# Side-chain replacements in a minibinder against a Spo0A homolog

The site posed a problem of mixed chemistry: a binder had to cover methionine, leucine and isoleucine side chains without stranding the charged and polar groups around them. The target was a Stage 0 sporulation protein A homolog from Heliobacterium, possibly a single domain of it. All structures and binding outcomes here were computed, not measured.

Target sequence: MGTSSDKKSENGKTIIQTDNSSVTVLLVEDNLMNQKLMKILLNKLGYKVDCVNNGLESLTAVTEHQYSLILMDIQMPIMDGLEATRNIRKNEHQYVKNTPIIAVSANRMDEYRDRCFAAGMNDYISKPIEIDELKTKLNYFLSKNCA

Starting binder: GSSSEFDEALKEFREILKENGLEEWEIAQEFIEVFEEAKEEGIDDTEQFISMMKNFVKLIKEDADD

This is the structural model for those sequences.
């Protein structure tokens, strides 16, 4: 994409590029304390963050806003992260369909990681989240400076 | 009850911030406000709370390390 989301050409574009806020991470997390703490950490790393409480809400959020990356907790009520990811990957809009998704899970088993990738996730982080690992993975997917 | 264990963890967190010169930072106060809000709501996940404290301290110290 462009070097910045500064080009506001709303005519003929389905994606609204508002100032720097259009480059936002979606955090899908059912624990309110975790949401707030992760939001503070991610903001400190320089990212804007929207939070939703479950996989079903994430499906709505991605149709209303363009996110640069999704941090998707796996084990959630209503709709888990695997099902949410499968639905996101079926979305008709290429930006939504191809949004990077990093799984976040308390389960460290390799089989579980394989299921996350099979559902269409791009990477996996085990809880408790280690900040160095989070920074590395976020930079990898959110780097617009591949130079 | 469980609030006393949470209070002890928060006290330790404040001491860690103070020892590292971070207590007066606005972002540290934001973390503390979230922890106090969690206490009022009855969230009692001390281990996860401590992990987030460590992440925050590590992140802030890395920014100051250069």

The 66-residue binder faced the target with its second and third helices. Each mutant was built from and compared with the working design, the best one up to that point. Replacements always refer to binder residues.

## Asn55 to Thr

Honestly, this mutant looked like a large step backward in predicted binding. Asn55, in helix 3, had hydrogen-bonded to the backbone of target Ile129 and Ile131, whereas the mutant had no reliable placement. The shorter threonine probably could not reproduce the amide's bonds.

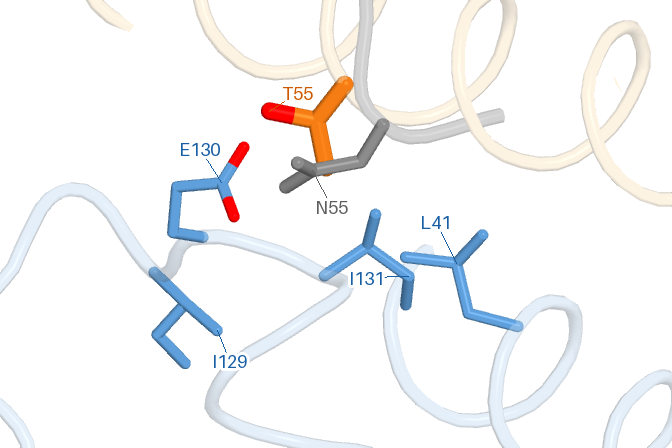
Asn55 to Thr near target Leu41, Ile129 and Ile131, with the old side chain gray, the new one orange and target residues blue. In every panel, a dashed line is a polar contact in that particular model; the discussion ignores those that don't recur across predictions.

## Glu37 to Ser and Glu62 to Gln

Predicted affinity stayed about flat, and the pair was not kept. Ser37 gave up a salt bridge to target Lys36. Gln62 hydrogen-bonded to target Asp132 and Lys135, where glutamate had been repelled by the first and salt-bridged to the second. Gains and losses may have cancelled.

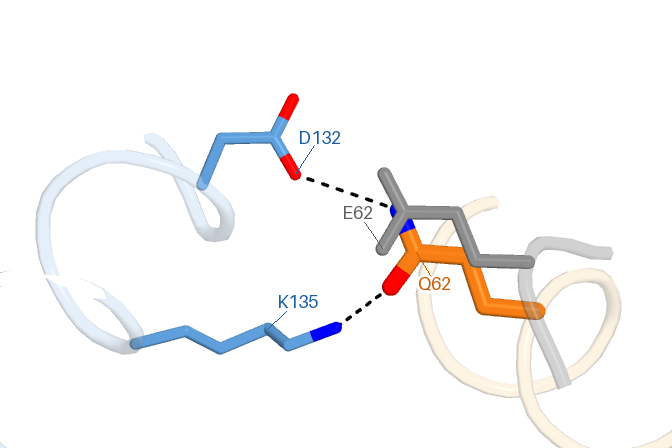
Glu62 to Gln beside target Asp132 and Lys135.

## Phe49 to Lys

This replacement was predicted to improve binding and entered the working design. Lysine, in helix 3, kept phenylalanine's contact with target Met33 and added a hydrogen bond to target Asn34, which binder Gln48 released. Binder Asp44 also gained a bond to target Asn31. A hydrocarbon stem with a polar tip seemed to suit this mixed patch.

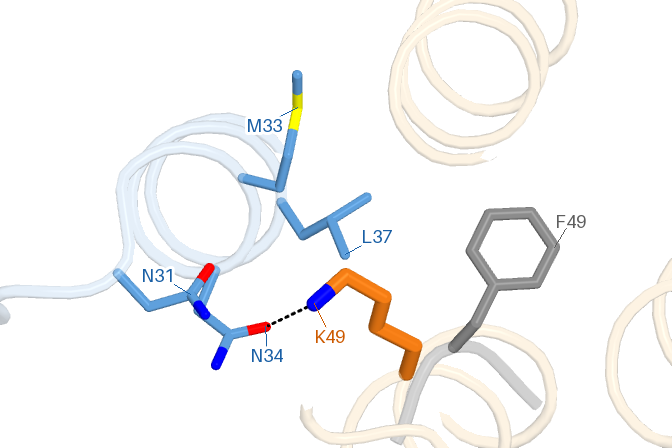
Phe49 to Lys near target Asn31, Met33, Asn34 and Leu37.

## Ile27 to Ser

The mutant looked like a major setback in modelled binding. Ile27, in helix 2, had rested against target Ile40 and Lys44, while serine only grazed Ile40. Binder Asp44, Leu59 and Asp63 each lost a contact too, suggesting that in this context the smaller side chain unsettled the wider interface.

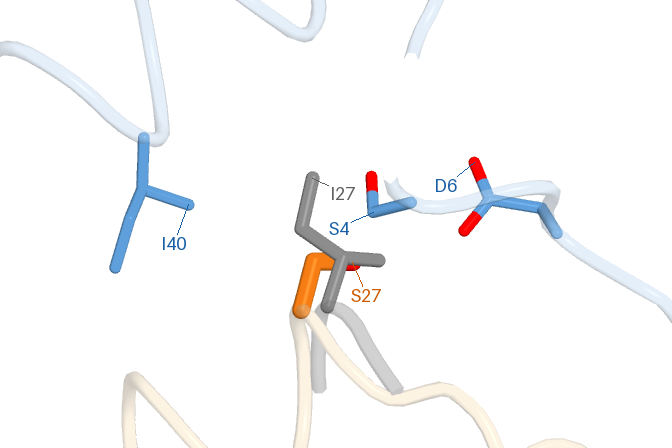
Ile27 to Ser near target Ser4, Asp6 and Ile40.

## Asp44 to Gln and Asn55 to Tyr

Predicted affinity went sharply down. No dependable complex emerged to replace the bonds from loop residue Asp44 to target Asn31 and from Asn55 to the target backbone. Tyrosine was plausibly too bulky for such a close approach, though either replacement could have contributed.

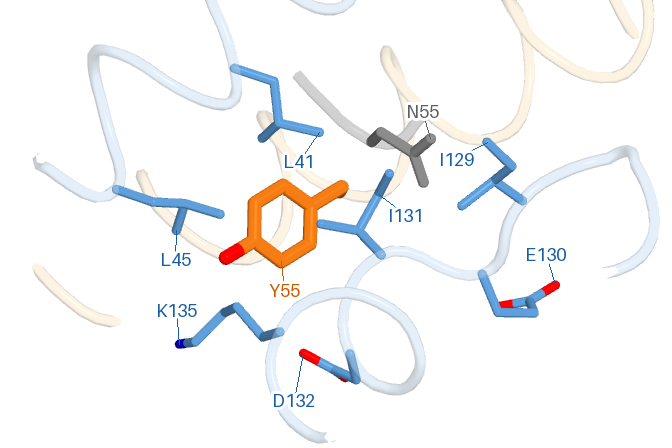
Asn55 to Tyr near target Leu41, Ile129, Glu130 and Ile131.

## Phe35 to Tyr and Asn55 to Leu

The pair was predicted to weaken binding greatly, and the binder's position became uncertain. Phe35, in helix 2, had leaned on target Leu37. Leucine resembles asparagine in size, but its side chain cannot hydrogen-bond. A missing amide would explain all three Asn55 mutants, although Tyr35 could have shared the blame here.

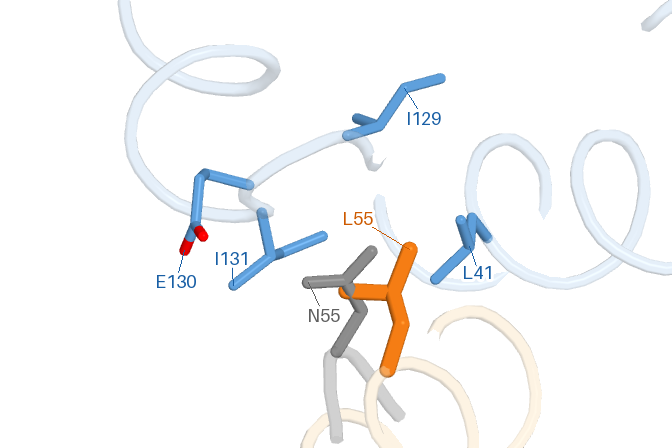
Asn55 to Leu near target Leu41, Ile129, Glu130 and Ile131.

## Asp66 to Gln

This mutant looked like an improvement in predicted binding and became the working design. The replacement removed a negative charge at the C-terminus. Neither side chain touched the target consistently, so the contacts did not explain the gain.

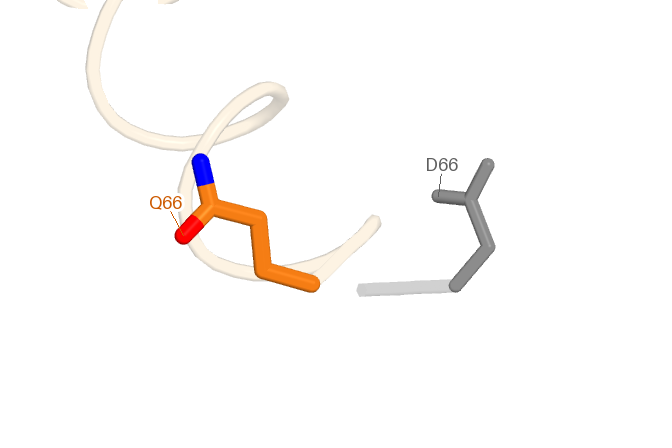
Asp66 to Gln, with no target residue close enough to draw.

## Phe35 to Val and Met52 to Asp

Computed affinity fell steeply, with no trustworthy binding arrangement. Met52, in helix 3, had covered target Leu37, Met38 and Leu41, and Phe35 had shared Leu37. Burying a carboxylate there would likely be costly, but this mutant could not separate the two replacements.

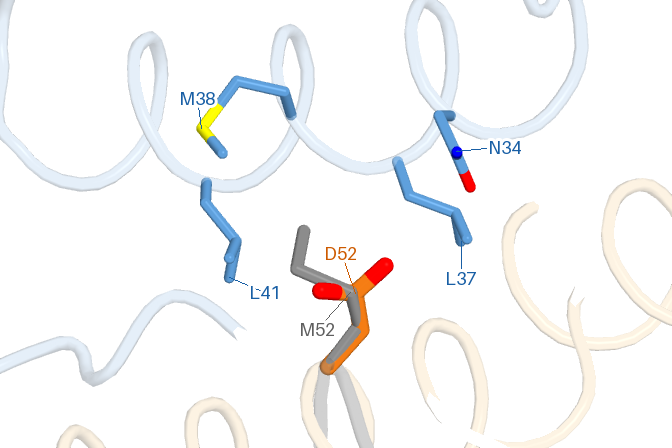
Met52 to Asp near target Asn34, Leu37, Met38 and Leu41.

## Phe13 to Ile

This replacement was predicted to weaken binding severely. Phe13, in helix 1, had made no lasting target contact, yet the mutant could not be placed reliably. The ring may have supported the binder's own core.

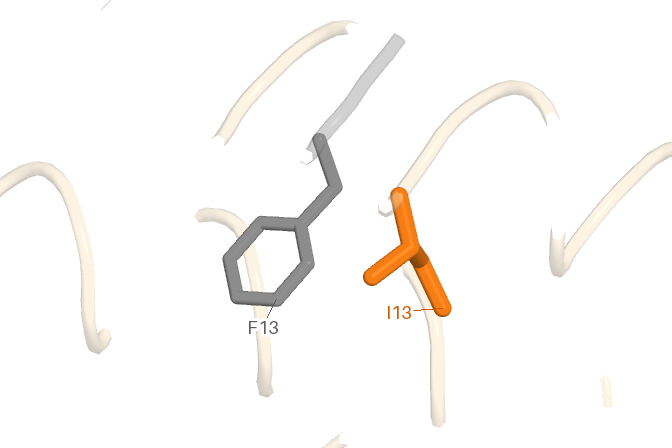
Phe13 to Ile, with no target residue within drawing range.

## Ile27 to Ser and Phe35 to Val

Honestly, this pair looked like a step forward in predicted binding, and both replacements were kept. Ser27 only brushed target Asn11 and Lys44, while Val35 preserved the contact with target Leu37. Binder Asn55 and Phe56 gained packing against target Leu41 and Ile40, respectively.

Ser27 had fared badly before Val35 and Gln66 were present, so its effect apparently depended on context. Shrinking both helix 2 side chains may have let the binder settle differently.

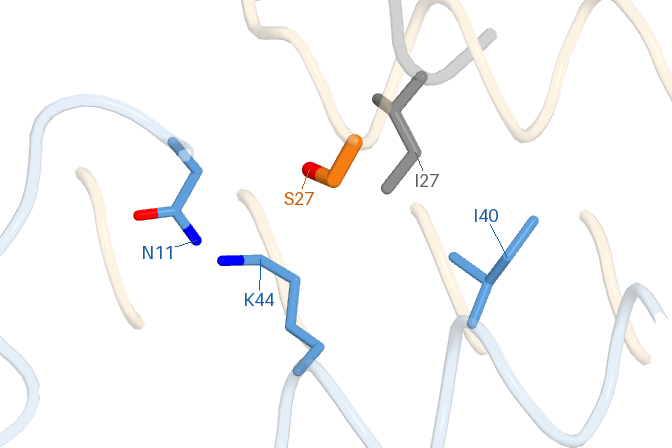
Ile27 to Ser near target Asn11, Ile40 and Lys44.

## Asp63 to Leu

Predicted affinity dropped heavily. Asp63, late in helix 3, had formed a salt bridge with target Lys44, and the mutant lacked a credible bound position. Leucine could not pair with that charge, which probably accounted for the loss.

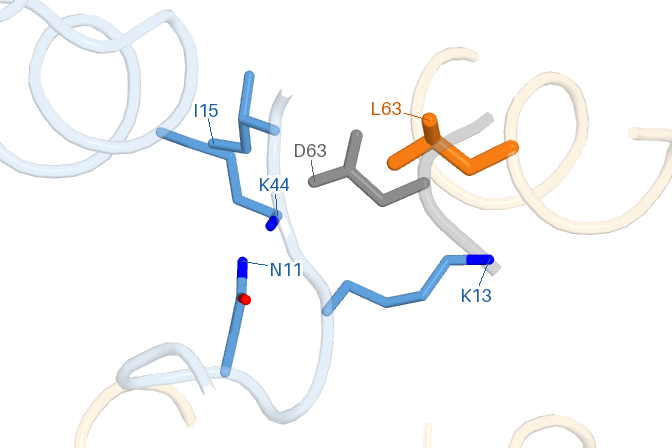
Asp63 to Leu near target Asn11, Lys13, Ile15 and Lys44.

## Met52 to Asp

On its own, this replacement was predicted to weaken binding drastically, again leaving the complex unresolved. A short, charged side chain was evidently a poor substitute for methionine over target Leu37, Met38 and Leu41. It could have accounted for the earlier loss alongside Val35.

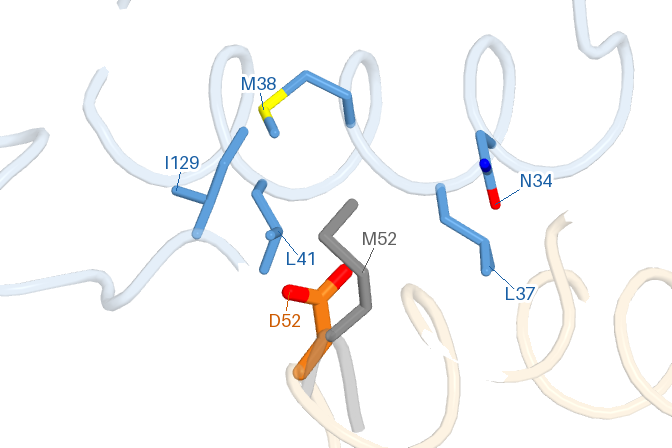
Met52 to Asp near target Leu37, Met38, Leu41 and Ile129.

## Gln66 to Trp

The mutant looked like a long step backward in modelled binding. Unlike glutamine, tryptophan packed against target Lys44, but the binder shifted. Val35 left target Leu37, Glu37 lost its salt bridge to target Lys36, and Asp44 lost its bond to target Asn31. The new contact seemed to come at the expense of established ones.

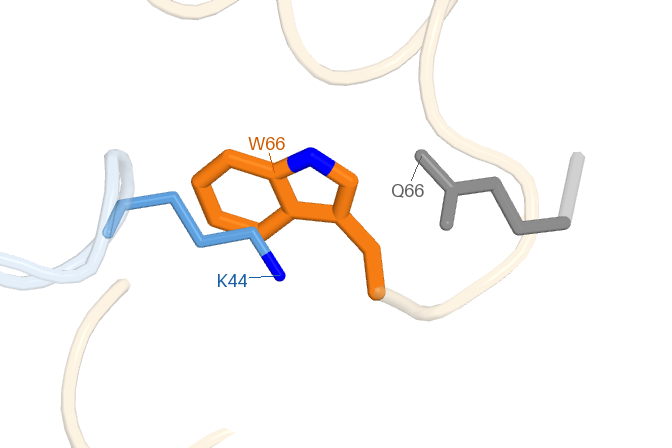
Gln66 to Trp beside target Lys44.

## Glu26 to Gln and Met52 to Gln

Computed affinity was far lower, and no convincing placement was found. Glu26, in helix 2, had held no persistent target contact, making Met52 the likelier cause. Glutamine roughly matches methionine's length but would bring a polar amide to the target's nonpolar patch.

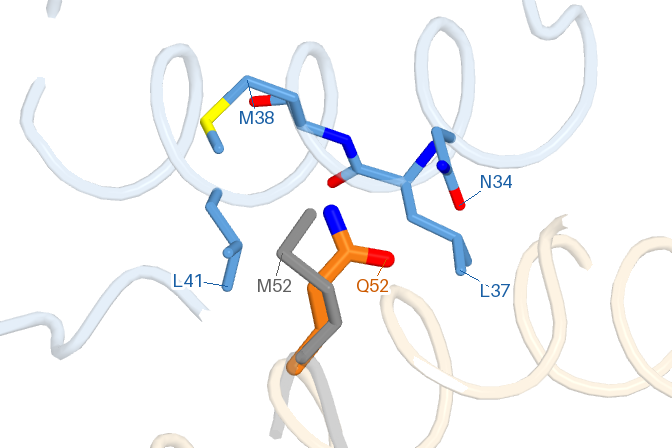
Met52 to Gln near target Asn34, Leu37, Met38 and Leu41.

## Asp45 to Gly

This replacement was predicted to weaken binding. Glycine lost the loop's hydrogen bond to target Asn34, and neighboring Asp44 lost its bond to target Asn31, perhaps because the loop grew more flexible. New contacts from binder Trp25 and Ser27 to target Asp6 did not make up the difference.

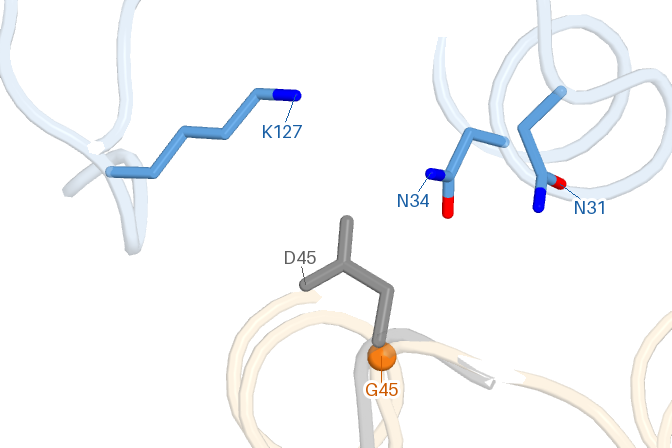
Asp45 to Gly near target Asn31, Asn34 and Lys127.

## Glu23 to Asp and Thr46 to Ala

The mutant looked like an improvement in predicted binding and was carried forward. Neither loop position 23 nor position 46, at the start of helix 3, contacted the target steadily before or after. Binder Ser27 gained packing against target Lys44, but the cause of the gain remained unclear, and neither replacement could be credited alone.

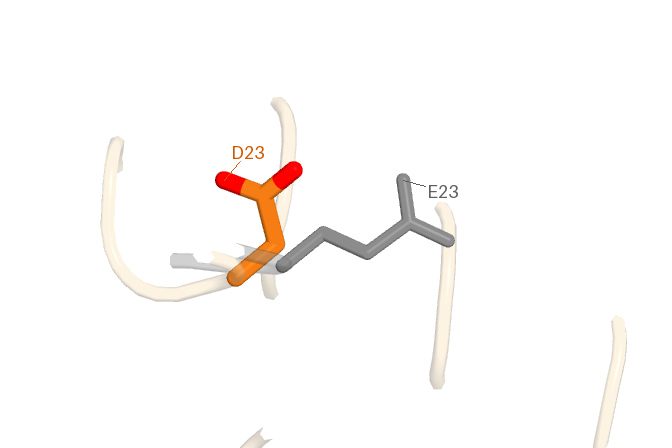
Glu23 to Asp, with no target residue near enough to show.

## Glu41 to Phe and Met52 to Trp

Predicted affinity went down by a wide margin. Trp52 kept methionine's contacts with target Leu37, Met38 and Leu41 and added target Ile129, while Phe41, in helix 2, lost glutamate's faint contact with target Met33. The contacts did not explain so large a drop, though a crowded indole or an exposed phenyl ring might have.

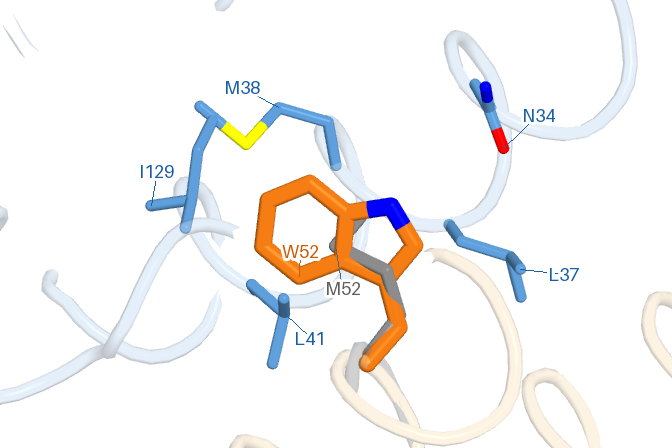
Met52 to Trp near target Leu37, Met38, Leu41 and Ile129.

## The final design

The best design carried Glu23 to Asp, Ile27 to Ser, Phe35 to Val, Thr46 to Ala, Phe49 to Lys and Asp66 to Gln. Its predicted binding was far better than the starting binder's, and its interface was modelled with confidence.

Final binder: GSSSEFDEALKEFREILKENGLDEWESAQEFIEVVEEAKEEGIDDAEQKISMMKNFVKLIKEDADQ

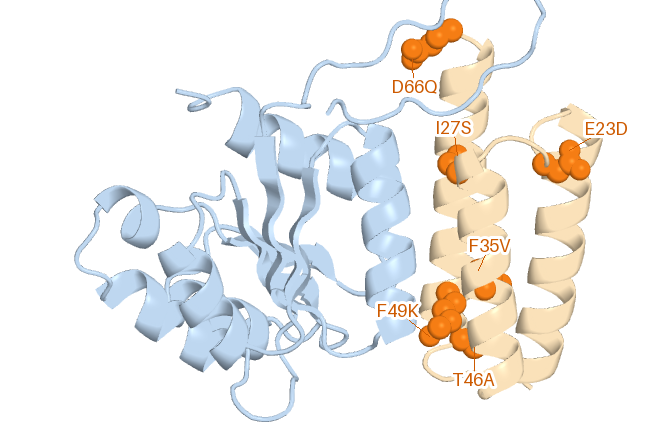
The final complex, with the target pale blue, the binder pale orange and the side chains that differ from the start as orange spheres.

## What this target wanted from a binder

The predictions favored nonpolar cover for target Leu37, Met38, Ile40, Leu41, Leu45 and Ile131, supplied by binder Phe31, Val34, Val35, Met52, Phe56 and Leu59. At position 52 they favored methionine, since every mutant with a charged, polar or bulkier residue there fared much worse.

Around that patch they favored well-placed polar groups: Asn55 for the backbone of target Ile129 and Ile131, Asp63 for target Lys44, Lys49 and Asp45 for target Asn34, and Asp44 for target Asn31. The salt bridges from binder positions 37 and 62 appeared more negotiable.

The predictions argued against replacing the Asn55 amide, putting leucine at 63, glycine at 45 or tryptophan at 66, and trimming Phe13 merely because it lay off the interface. They supported serine at 27 only in a design that also had valine at 35.